Researcher: The target is a glyoxalase from the Bacteroidota/Chlorobiota group: MDKKDNTSEVTGIGGVFFTSSNPNKLKEWYTKNLGLDLDEHGIQFRFREHDDPDKEGIIQWSIFSENSDYFAPSNSGFMINYRVQNIETLVESLREKGVQIVDSIQSYPYGKFVHVLDSDNNKIELWEPPTSF

The starting binder is a nanobody, numbered sequentially along its chain: QVQLQESGGGLVQAGGSLRLSCAGSGRSFDDYAIAWFRQAPGKEREFVSSILFPSGFTVYRDSVKGRFTIARDNAANAVYLQMNSLKPEDTAVYYCAAQRPDSGKVYWGQGTQVTVSS

The predicted pose of the binder on its target:
């Protein structure tokens, strides 16, 4: 059976998030040593989509305070945001496979979100961006 | 607890500009989304703009794209909504909201009045 546009799947990375005990010092390290042009909380890496090169996407690279509980219940200091399509179908499939889903799908004008744990208890953010808005 | 305070509203002529501010107090408000909503008399509250922290992703209601800009001011620990080319239909009470996509909880400010005269 051919895969097609109706498949629920990860379509890319939307963000890379990690914690720091000293965000300012870490930002200085990346600026000085890798030349990243950081704002207060990170940088957006821009790309163009292969099938529509006029369409621009972003990958957010961000530093969180270690005091943030956004990574809970994971004890890991990082979280990947994956862009997805058909998030409801994906979550149904993950539930059937016994994946630990730590919240419910929340819908906002800026997209739909749900969080799951991988087999090492890393928290993953699944994000379906809005089609228009 | 997160407490939000809007400021910067007022009376302005059509075509003018205002800058709204949303400042947090209390615990850390490294909230995961800061959004602006507005409500005109007799109408339902409607979304205006948001910034997803930490991703930095911004979203605008179509009717304000190109006129409004949402941005974070790290020095003031605040989020701003710069409103240019204001129209009478922008008249409303503007509310900021702090949201986190994993909990569904929304913390609202008290609102600030924006009145645009023709």
């Amino acid at each position: 059976m051919d895969k097609k546009d109706n498949t629920s799947e990860v379509t890319g990375i939307g963000g890379v998030f990690f914690t720091s005990s000293n965000p300012n010092k870490l930002k200085e390290w990346y600026t000085k040593n890798l030349g990243l042009d950081l704002d207060e909380h990170g940088i957006q890496f821009r790309f163009r989509e292969h099938d529509d090169p006029d369409k621009e996407g972003i990958i957010q690279w961000s530093i969180f305070s270690e005091n943030s509980d956004y990574f809970a219940p994971s004890n890991s200091g990082f979280m990947i945001n994956y862009r997805v399509q058909n998030i409801e179908t994906l979550v149904e499939s993950l539930r059937e496979k016994g994946v630990q889903i730590v919240d419910s799908i929340q819908s906002y004008p800026y997209g739909k979100f749900v969080h799951v744990l991988d087999s090492d208890n890393n928290k993953i953010e699944l994000w379906e961006p809005p089609t228009s808005f | 607890q997160v407490q939000l305070q809007e400021s910067g509203g007022g009376l302005v002529q059509a075509g003018g500009s205002l800058r709204l501010s949303c400042a947090g107090s209390g615990r850390s408000f490294d909230d995961y989304a800061i959004a602006w909503f507005r409500q005109a008399p007799g109408k339902e509250r409607e979304f205006v703009s948001s910034i997803l922290f930490p991703s930095g992703f911004t979203v605008y209601r179509d009717s304000v794209k190109g006129r409004f800009t949402i941005a974070r001011d790290n020095a003031a620990n605040a989020v701003y909504l710069q409103m240019n080319s204001l129209k009478p239909e922008d008249t409303a009470v503007y509310y900021c909201a702090a949201q986190r996509p994993d909990s569904g909880k929304v913390y609202w400010g008290q609102g600030t009045q924006v009145t645009v005269s023709s």

Where do they meet?

Modeller: On an aromatic-rich surface of strands and loops. The binder's CDR2 reaches target Phe17, His41 and Trp127, while CDR3 lies against target Tyr70 and Tyr108, with salt bridges to Asp69 and Lys123. All structures and outcomes here are computed, and none has been checked by experiment.

Researcher: Is p.Gly56Met in CDR2 harmful or helpful?

Modeller: Harmful, the predictions suggest. Binder Gly56 only grazes target Gln44 and Gln60, and with methionine there is no reliable pose. The loop may need glycine's small size or backbone freedom. The starting design remains the incumbent, our best so far.

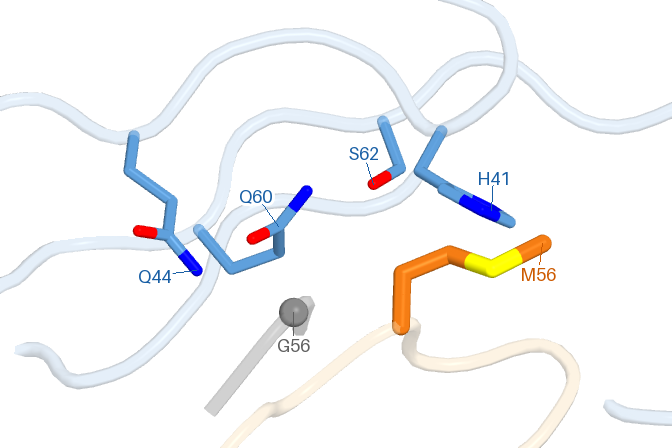
p.Gly56Met near target His41, Gln44, Gln60 and Ser62, with the old side chain gray, the new one orange and target residues blue. Dashes in these pictures mark polar contacts in a single prediction; the discussion ignores those that don't recur across predictions.

Researcher: Is p.Arg100Lys in CDR3 harmful or helpful to the complex?

Modeller: Predicted to be harmful, so arginine stays. Binder Arg100 forms a salt bridge with target Asp69 and rests against Tyr70. Lysine keeps the charge, yet the design cannot be placed with confidence. Arginine's flat guanidinium group probably matters too.

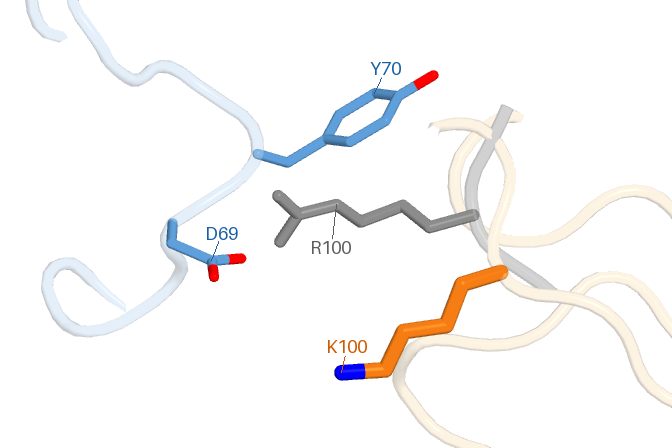
p.Arg100Lys beside target Asp69 and Tyr70.

Researcher: Does combining p.Tyr32Gly in CDR1 with p.Leu52Arg and p.Phe57Tyr in CDR2 help or hurt?

Modeller: It hurts predicted binding, and none is kept. The original side chains lie against target Tyr70, Tyr110 and Trp127, respectively, and the variant has no dependable pose. Removing a ring or putting charge among aromatics could be costly, but no single substitution can be blamed.

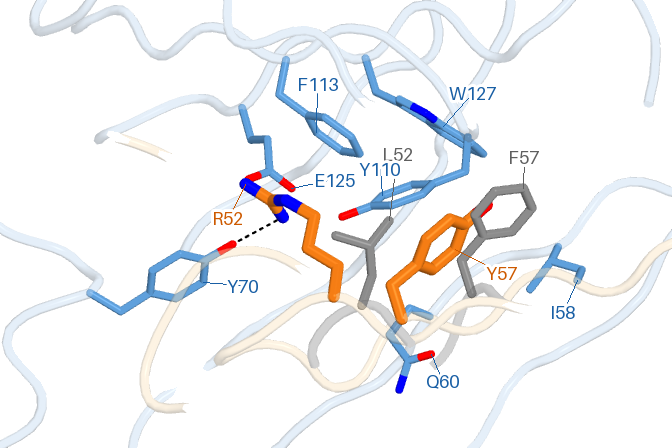
p.Leu52Arg and p.Phe57Tyr with target residues including Tyr110, Phe113 and Trp127.

Researcher: Could p.Ala33Thr in CDR1, together with p.Pro54Tyr and p.Ser55Leu in CDR2, cost the binder some grip?

Modeller: No, the predicted grip tightens greatly, and this design becomes the incumbent. Binder Thr33 keeps alanine's contact with target Tyr110 and adds a hydrogen bond to it. Binder Pro54 touches target Phe17 and makes a backbone hydrogen bond to Gln60. Its tyrosine replacement packs against target Phe17, Phe64, Tyr70 and Glu125, hydrogen bonds to the last two, and bonds to Ser62 through the backbone. Where serine merely brushes target Gln44 and Gln60, binder Leu55 nestles against target Phe17, Asn81, Phe113 and Trp127.

The pose also shifts: binder Tyr32 leaves target Tyr70, while binder Asp31 hydrogen bonds to target Ser68 and nears the like-charged Asp69. Filling the aromatic surface plausibly explains the gain, though the credit belongs to the set.

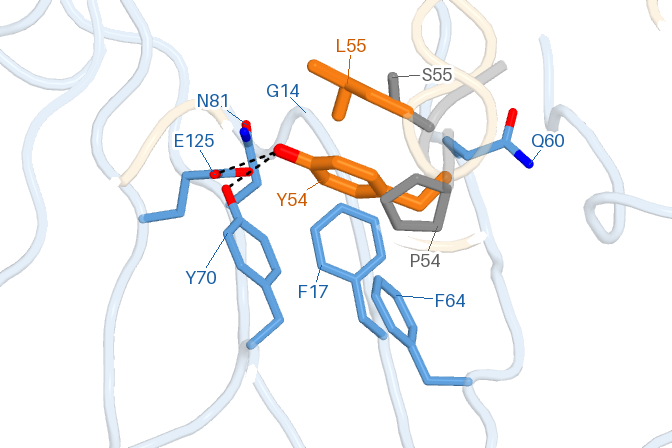
p.Pro54Tyr and p.Ser55Leu among target residues including Phe17, Phe64, Tyr70, Asn81 and Glu125.

Researcher: Can the p.Asp102Gly variant, changed in CDR3, out-bind the incumbent?

Modeller: No, it is predicted to fall short. Binder Asp102 forms a salt bridge with target Lys123 and touches Tyr70 and His115. Glycine offers only a backbone hydrogen bond to target Gln106, and its binder neighbours Arg100 and Pro101 lose contacts too. The aspartate seems to anchor the loop.

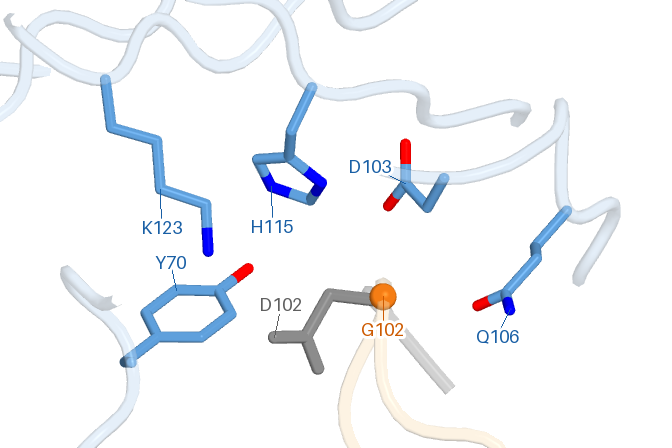
p.Asp102Gly with target Tyr70, Asp103, Gln106, His115 and Lys123.

Researcher: Suppose someone swaps in p.Arg100Asn. Would that be an upgrade?

Modeller: No, a large predicted downgrade. In the incumbent, Arg100 pairs with target Asp69, leans on Tyr70 and makes a backbone hydrogen bond to Tyr108. With asparagine, no trustworthy pose emerges, presumably because it lacks both the reach and the charge.

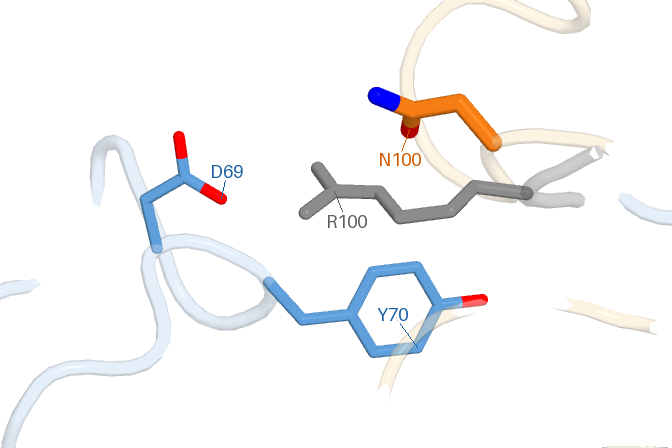
p.Arg100Asn laid onto the earlier design's pose, beside target Asp69 and Tyr70.

Researcher: Is p.Phe57Leu in CDR2 harmful or helpful?

Modeller: Helpful, going by the predictions, and it is carried forward. The phenylalanine touches target Tyr110, Trp127 and Pro130, whereas leucine keeps Trp127 and meets Phe133. Binder Arg72, in the framework, also gains a hydrogen bond to target His41. A smaller, flexible hydrophobic side chain may fit between these rings more comfortably.

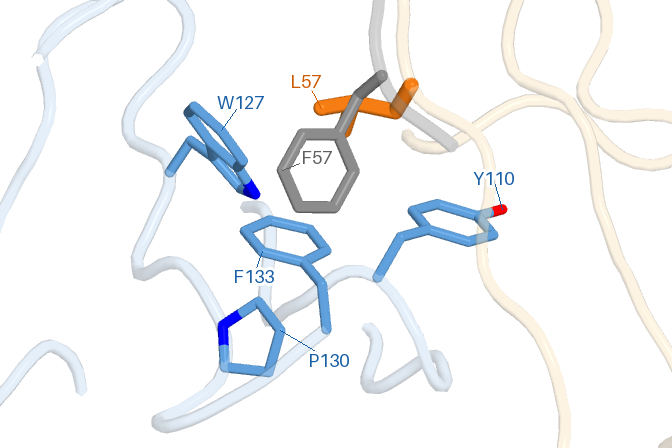
p.Phe57Leu with target Tyr110, Trp127, Pro130 and Phe133.

Researcher: Is p.Pro101Ile in CDR3 harmful or helpful to the complex?

Modeller: Harmful in the modelled complex, so proline stays. Binder Pro101 sits against target Tyr70 and Phe113. Isoleucine keeps both, reaches target Tyr108 and Tyr110, and makes a backbone hydrogen bond to Tyr108. However, binder Ser50, Leu55 and Asp102 lose touch with target Tyr110, Asn81 and His115, respectively. Extra local contact may not repay the loss of proline's rigidity.

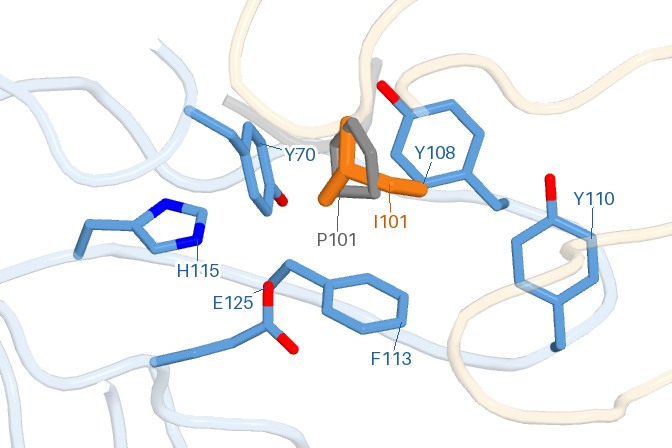
p.Pro101Ile among target residues including Tyr70, Tyr108, Tyr110 and Phe113.

Researcher: Does the combination of p.Asp31Glu in CDR1, p.Ser50Gln in CDR2 and p.Arg100Leu help or hurt?

Modeller: It hurts badly in the predictions and is dropped. In the incumbent, Asp31 touches target Phe64 and hydrogen bonds to Ser68, while binder Ser50 meets target Tyr110. The variant yields no credible pose. Leucine cannot make arginine's salt bridge to target Asp69, a likely cause given the earlier designs, but the other substitutions may contribute.

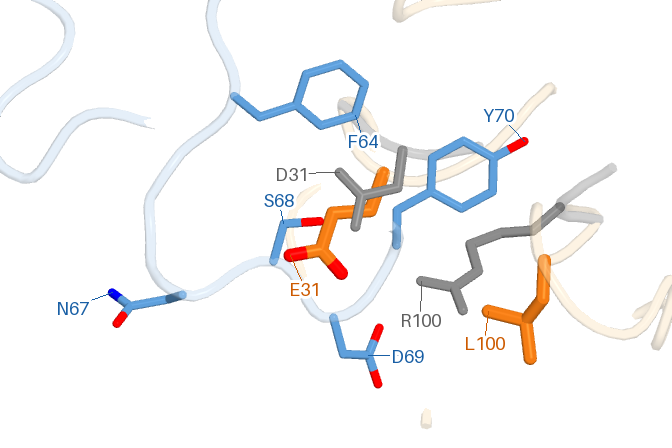
p.Asp31Glu and p.Arg100Leu laid onto the earlier design's pose, near target Phe64, Ser68, Asp69 and Tyr70.

Researcher: Could p.Pro101Leu cost the binder some grip?

Modeller: Yes, the predicted grip loosens, and the incumbent stands. Leucine keeps target Phe113 but trades Tyr70 for Tyr108, while binder Leu57 picks up target Tyr110. Since isoleucine retains target Tyr70 and also does worse, the shared cause is more likely the loss of proline's compact ring and its hold on the loop.

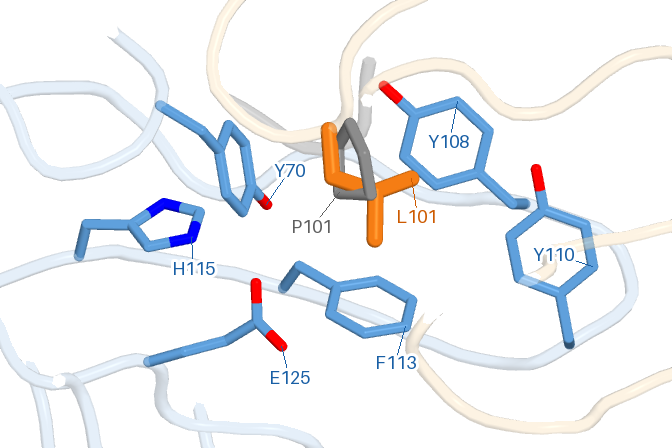
p.Pro101Leu with target residues including Tyr70, Tyr108 and Phe113.

Researcher: Can the p.Thr33Lys variant out-bind the incumbent?

Modeller: No, its predicted binding falls far short. Binder Thr33 both touches and hydrogen bonds to target Tyr110. Lysine lies along target Tyr108 and Tyr110 without that bond, and binder Leu55 loses target Asn81. A long, charged side chain with no acidic partner probably suits this spot poorly.

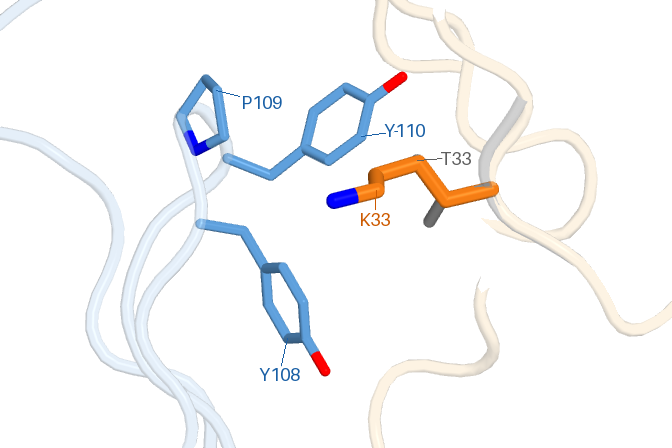
p.Thr33Lys beside target Tyr108, Pro109 and Tyr110.

Researcher: Suppose someone swaps in p.Asp102Asn. Is that an upgrade?

Modeller: No, it is predicted to be a major downgrade, so aspartate stays. Asparagine gives up the salt bridge to target Lys123 and the contacts with Tyr70 and His115, hydrogen bonding to target Asp103 instead. The two side chains have nearly the same shape, which points to the negative charge as the important feature. The contacts don't explain why the penalty is steeper than with glycine.

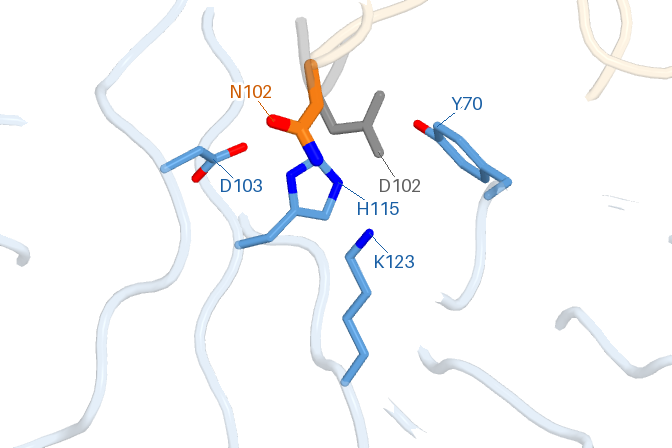
p.Asp102Asn with target Tyr70, Asp103, His115 and Lys123.

Researcher: Is p.Leu55Gly harmful or helpful?

Modeller: Harmful, as modelled, so leucine is retained. Glycine gives up the packing against target Phe17, Asn81, Phe113 and Trp127, and only skims His41, Gln60 and Ser62. Binder Phe53 rearranges, and binder Asp31 and Thr33 lose their hydrogen bonds to the target. This suggests that Leu55 helps hold the wider pose.

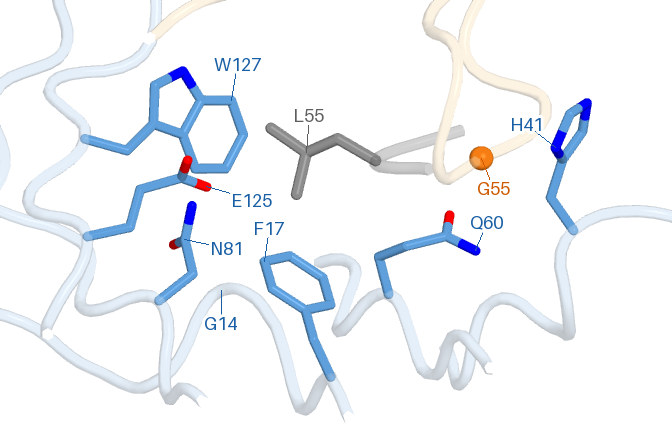
p.Leu55Gly with target residues including Phe17, His41, Gln60, Asn81 and Trp127.

Researcher: Is p.Phe53Trp in CDR2 harmful or helpful to the complex?

Modeller: Predicted to be helpful, giving a new incumbent. Tryptophan keeps phenylalanine's contact with target His41 and extends to Phe64, and binder Asp31 gains a hydrogen bond to the backbone of target Asp69. There are costs: binder Arg27 loses a salt bridge to target Asp69, binder Arg72 loses its hydrogen bond to target His41, and binder Asp73 approaches the like-charged target Glu40. The broader ring seems to outweigh them.

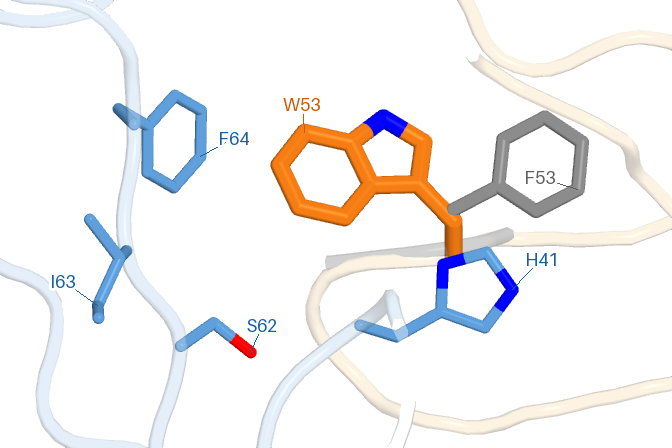
p.Phe53Trp with target His41, Ser62, Ile63 and Phe64.

Researcher: Does p.Asp30Ser in CDR1 help or hurt?

Modeller: Neither; predicted binding is about the same, and the incumbent keeps its aspartate. Neither side chain makes lasting contact with the target, so removing this charge probably changes little at the interface.

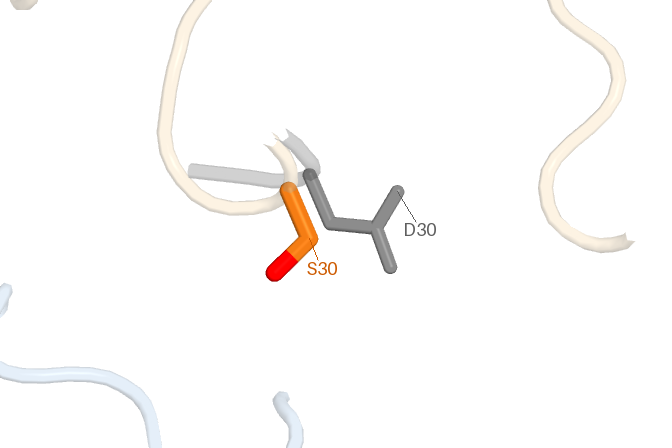
p.Asp30Ser, with no target residue close enough to be drawn.

Researcher: Could p.Leu55Ile cost the binder some grip?

Modeller: Yes, the grip is expected to loosen, so leucine stays. Isoleucine loses leucine's seat among target Phe17, Asn81, Phe113 and Trp127, and only brushes Gln44 and Gln60, much as the original serine does. It is similarly hydrophobic but branches closer to the backbone, so shape appears to matter as well.

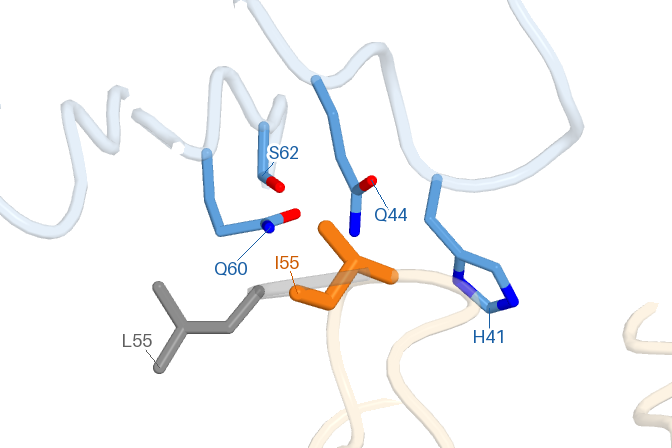
p.Leu55Ile near target His41, Gln44, Gln60 and Ser62, with the old binder laid onto the new pose.

Researcher: Can the p.Leu57Pro variant out-bind the incumbent?

Modeller: No, it trails far behind in the predictions. Proline abandons target Trp127 and Phe133 for Ile58. Nearby, binder Leu52 loses target Phe113 and binder Leu55 loses target Phe17. Proline's backbone constraint probably distorts CDR2, spreading the damage along the loop.

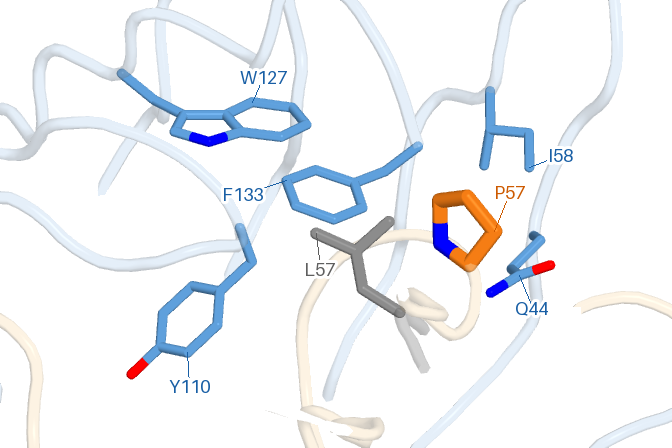
p.Leu57Pro with target Gln44, Ile58, Tyr110, Trp127 and Phe133.

Researcher: Which design is best overall?

Modeller: The one carrying p.Ala33Thr, p.Phe53Trp, p.Pro54Tyr, p.Ser55Leu and p.Phe57Leu. It has a confidently modelled interface and is predicted to bind far better than the start: QVQLQESGGGLVQAGGSLRLSCAGSGRSFDDYTIAWFRQAPGKEREFVSSILWYLGLTVYRDSVKGRFTIARDNAANAVYLQMNSLKPEDTAVYYCAAQRPDSGKVYWGQGTQVTVSS

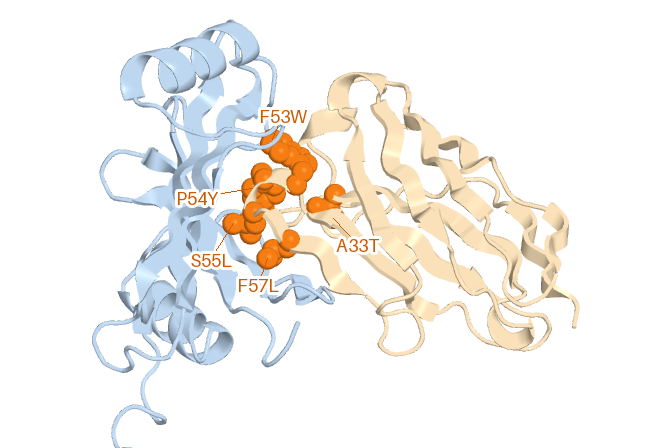
The whole final complex, with the target pale blue, the binder pale orange and the side chains that differ from the start as orange spheres.

Researcher: What does this target want from a binder?

Modeller: The predictions favor a CDR2 shaped to its aromatic surface. That means a broad ring at binder position 53 for target His41 and Phe64, and leucines at binder positions 55 and 57 for the patch formed by target Phe17, Phe113, Trp127 and Phe133. Binder Tyr54 combines packing with hydrogen bonds to target Tyr70 and Glu125, and in CDR1 the compact Thr33 fits against target Tyr110, though neither one's gain is isolated.

In CDR3, they favor arginine at binder position 100 for target Asp69, proline at 101 against target Tyr70 and Phe113, and a negative charge at 102 for target Lys123.

On the binder, they argue against bulk at 56, lysine at 33, proline at 57 and neutralizing either CDR3 salt bridge, while position 30 seems tolerant. Even close substitutes, such as lysine for Arg100 or isoleucine for Leu55, are predicted to weaken binding.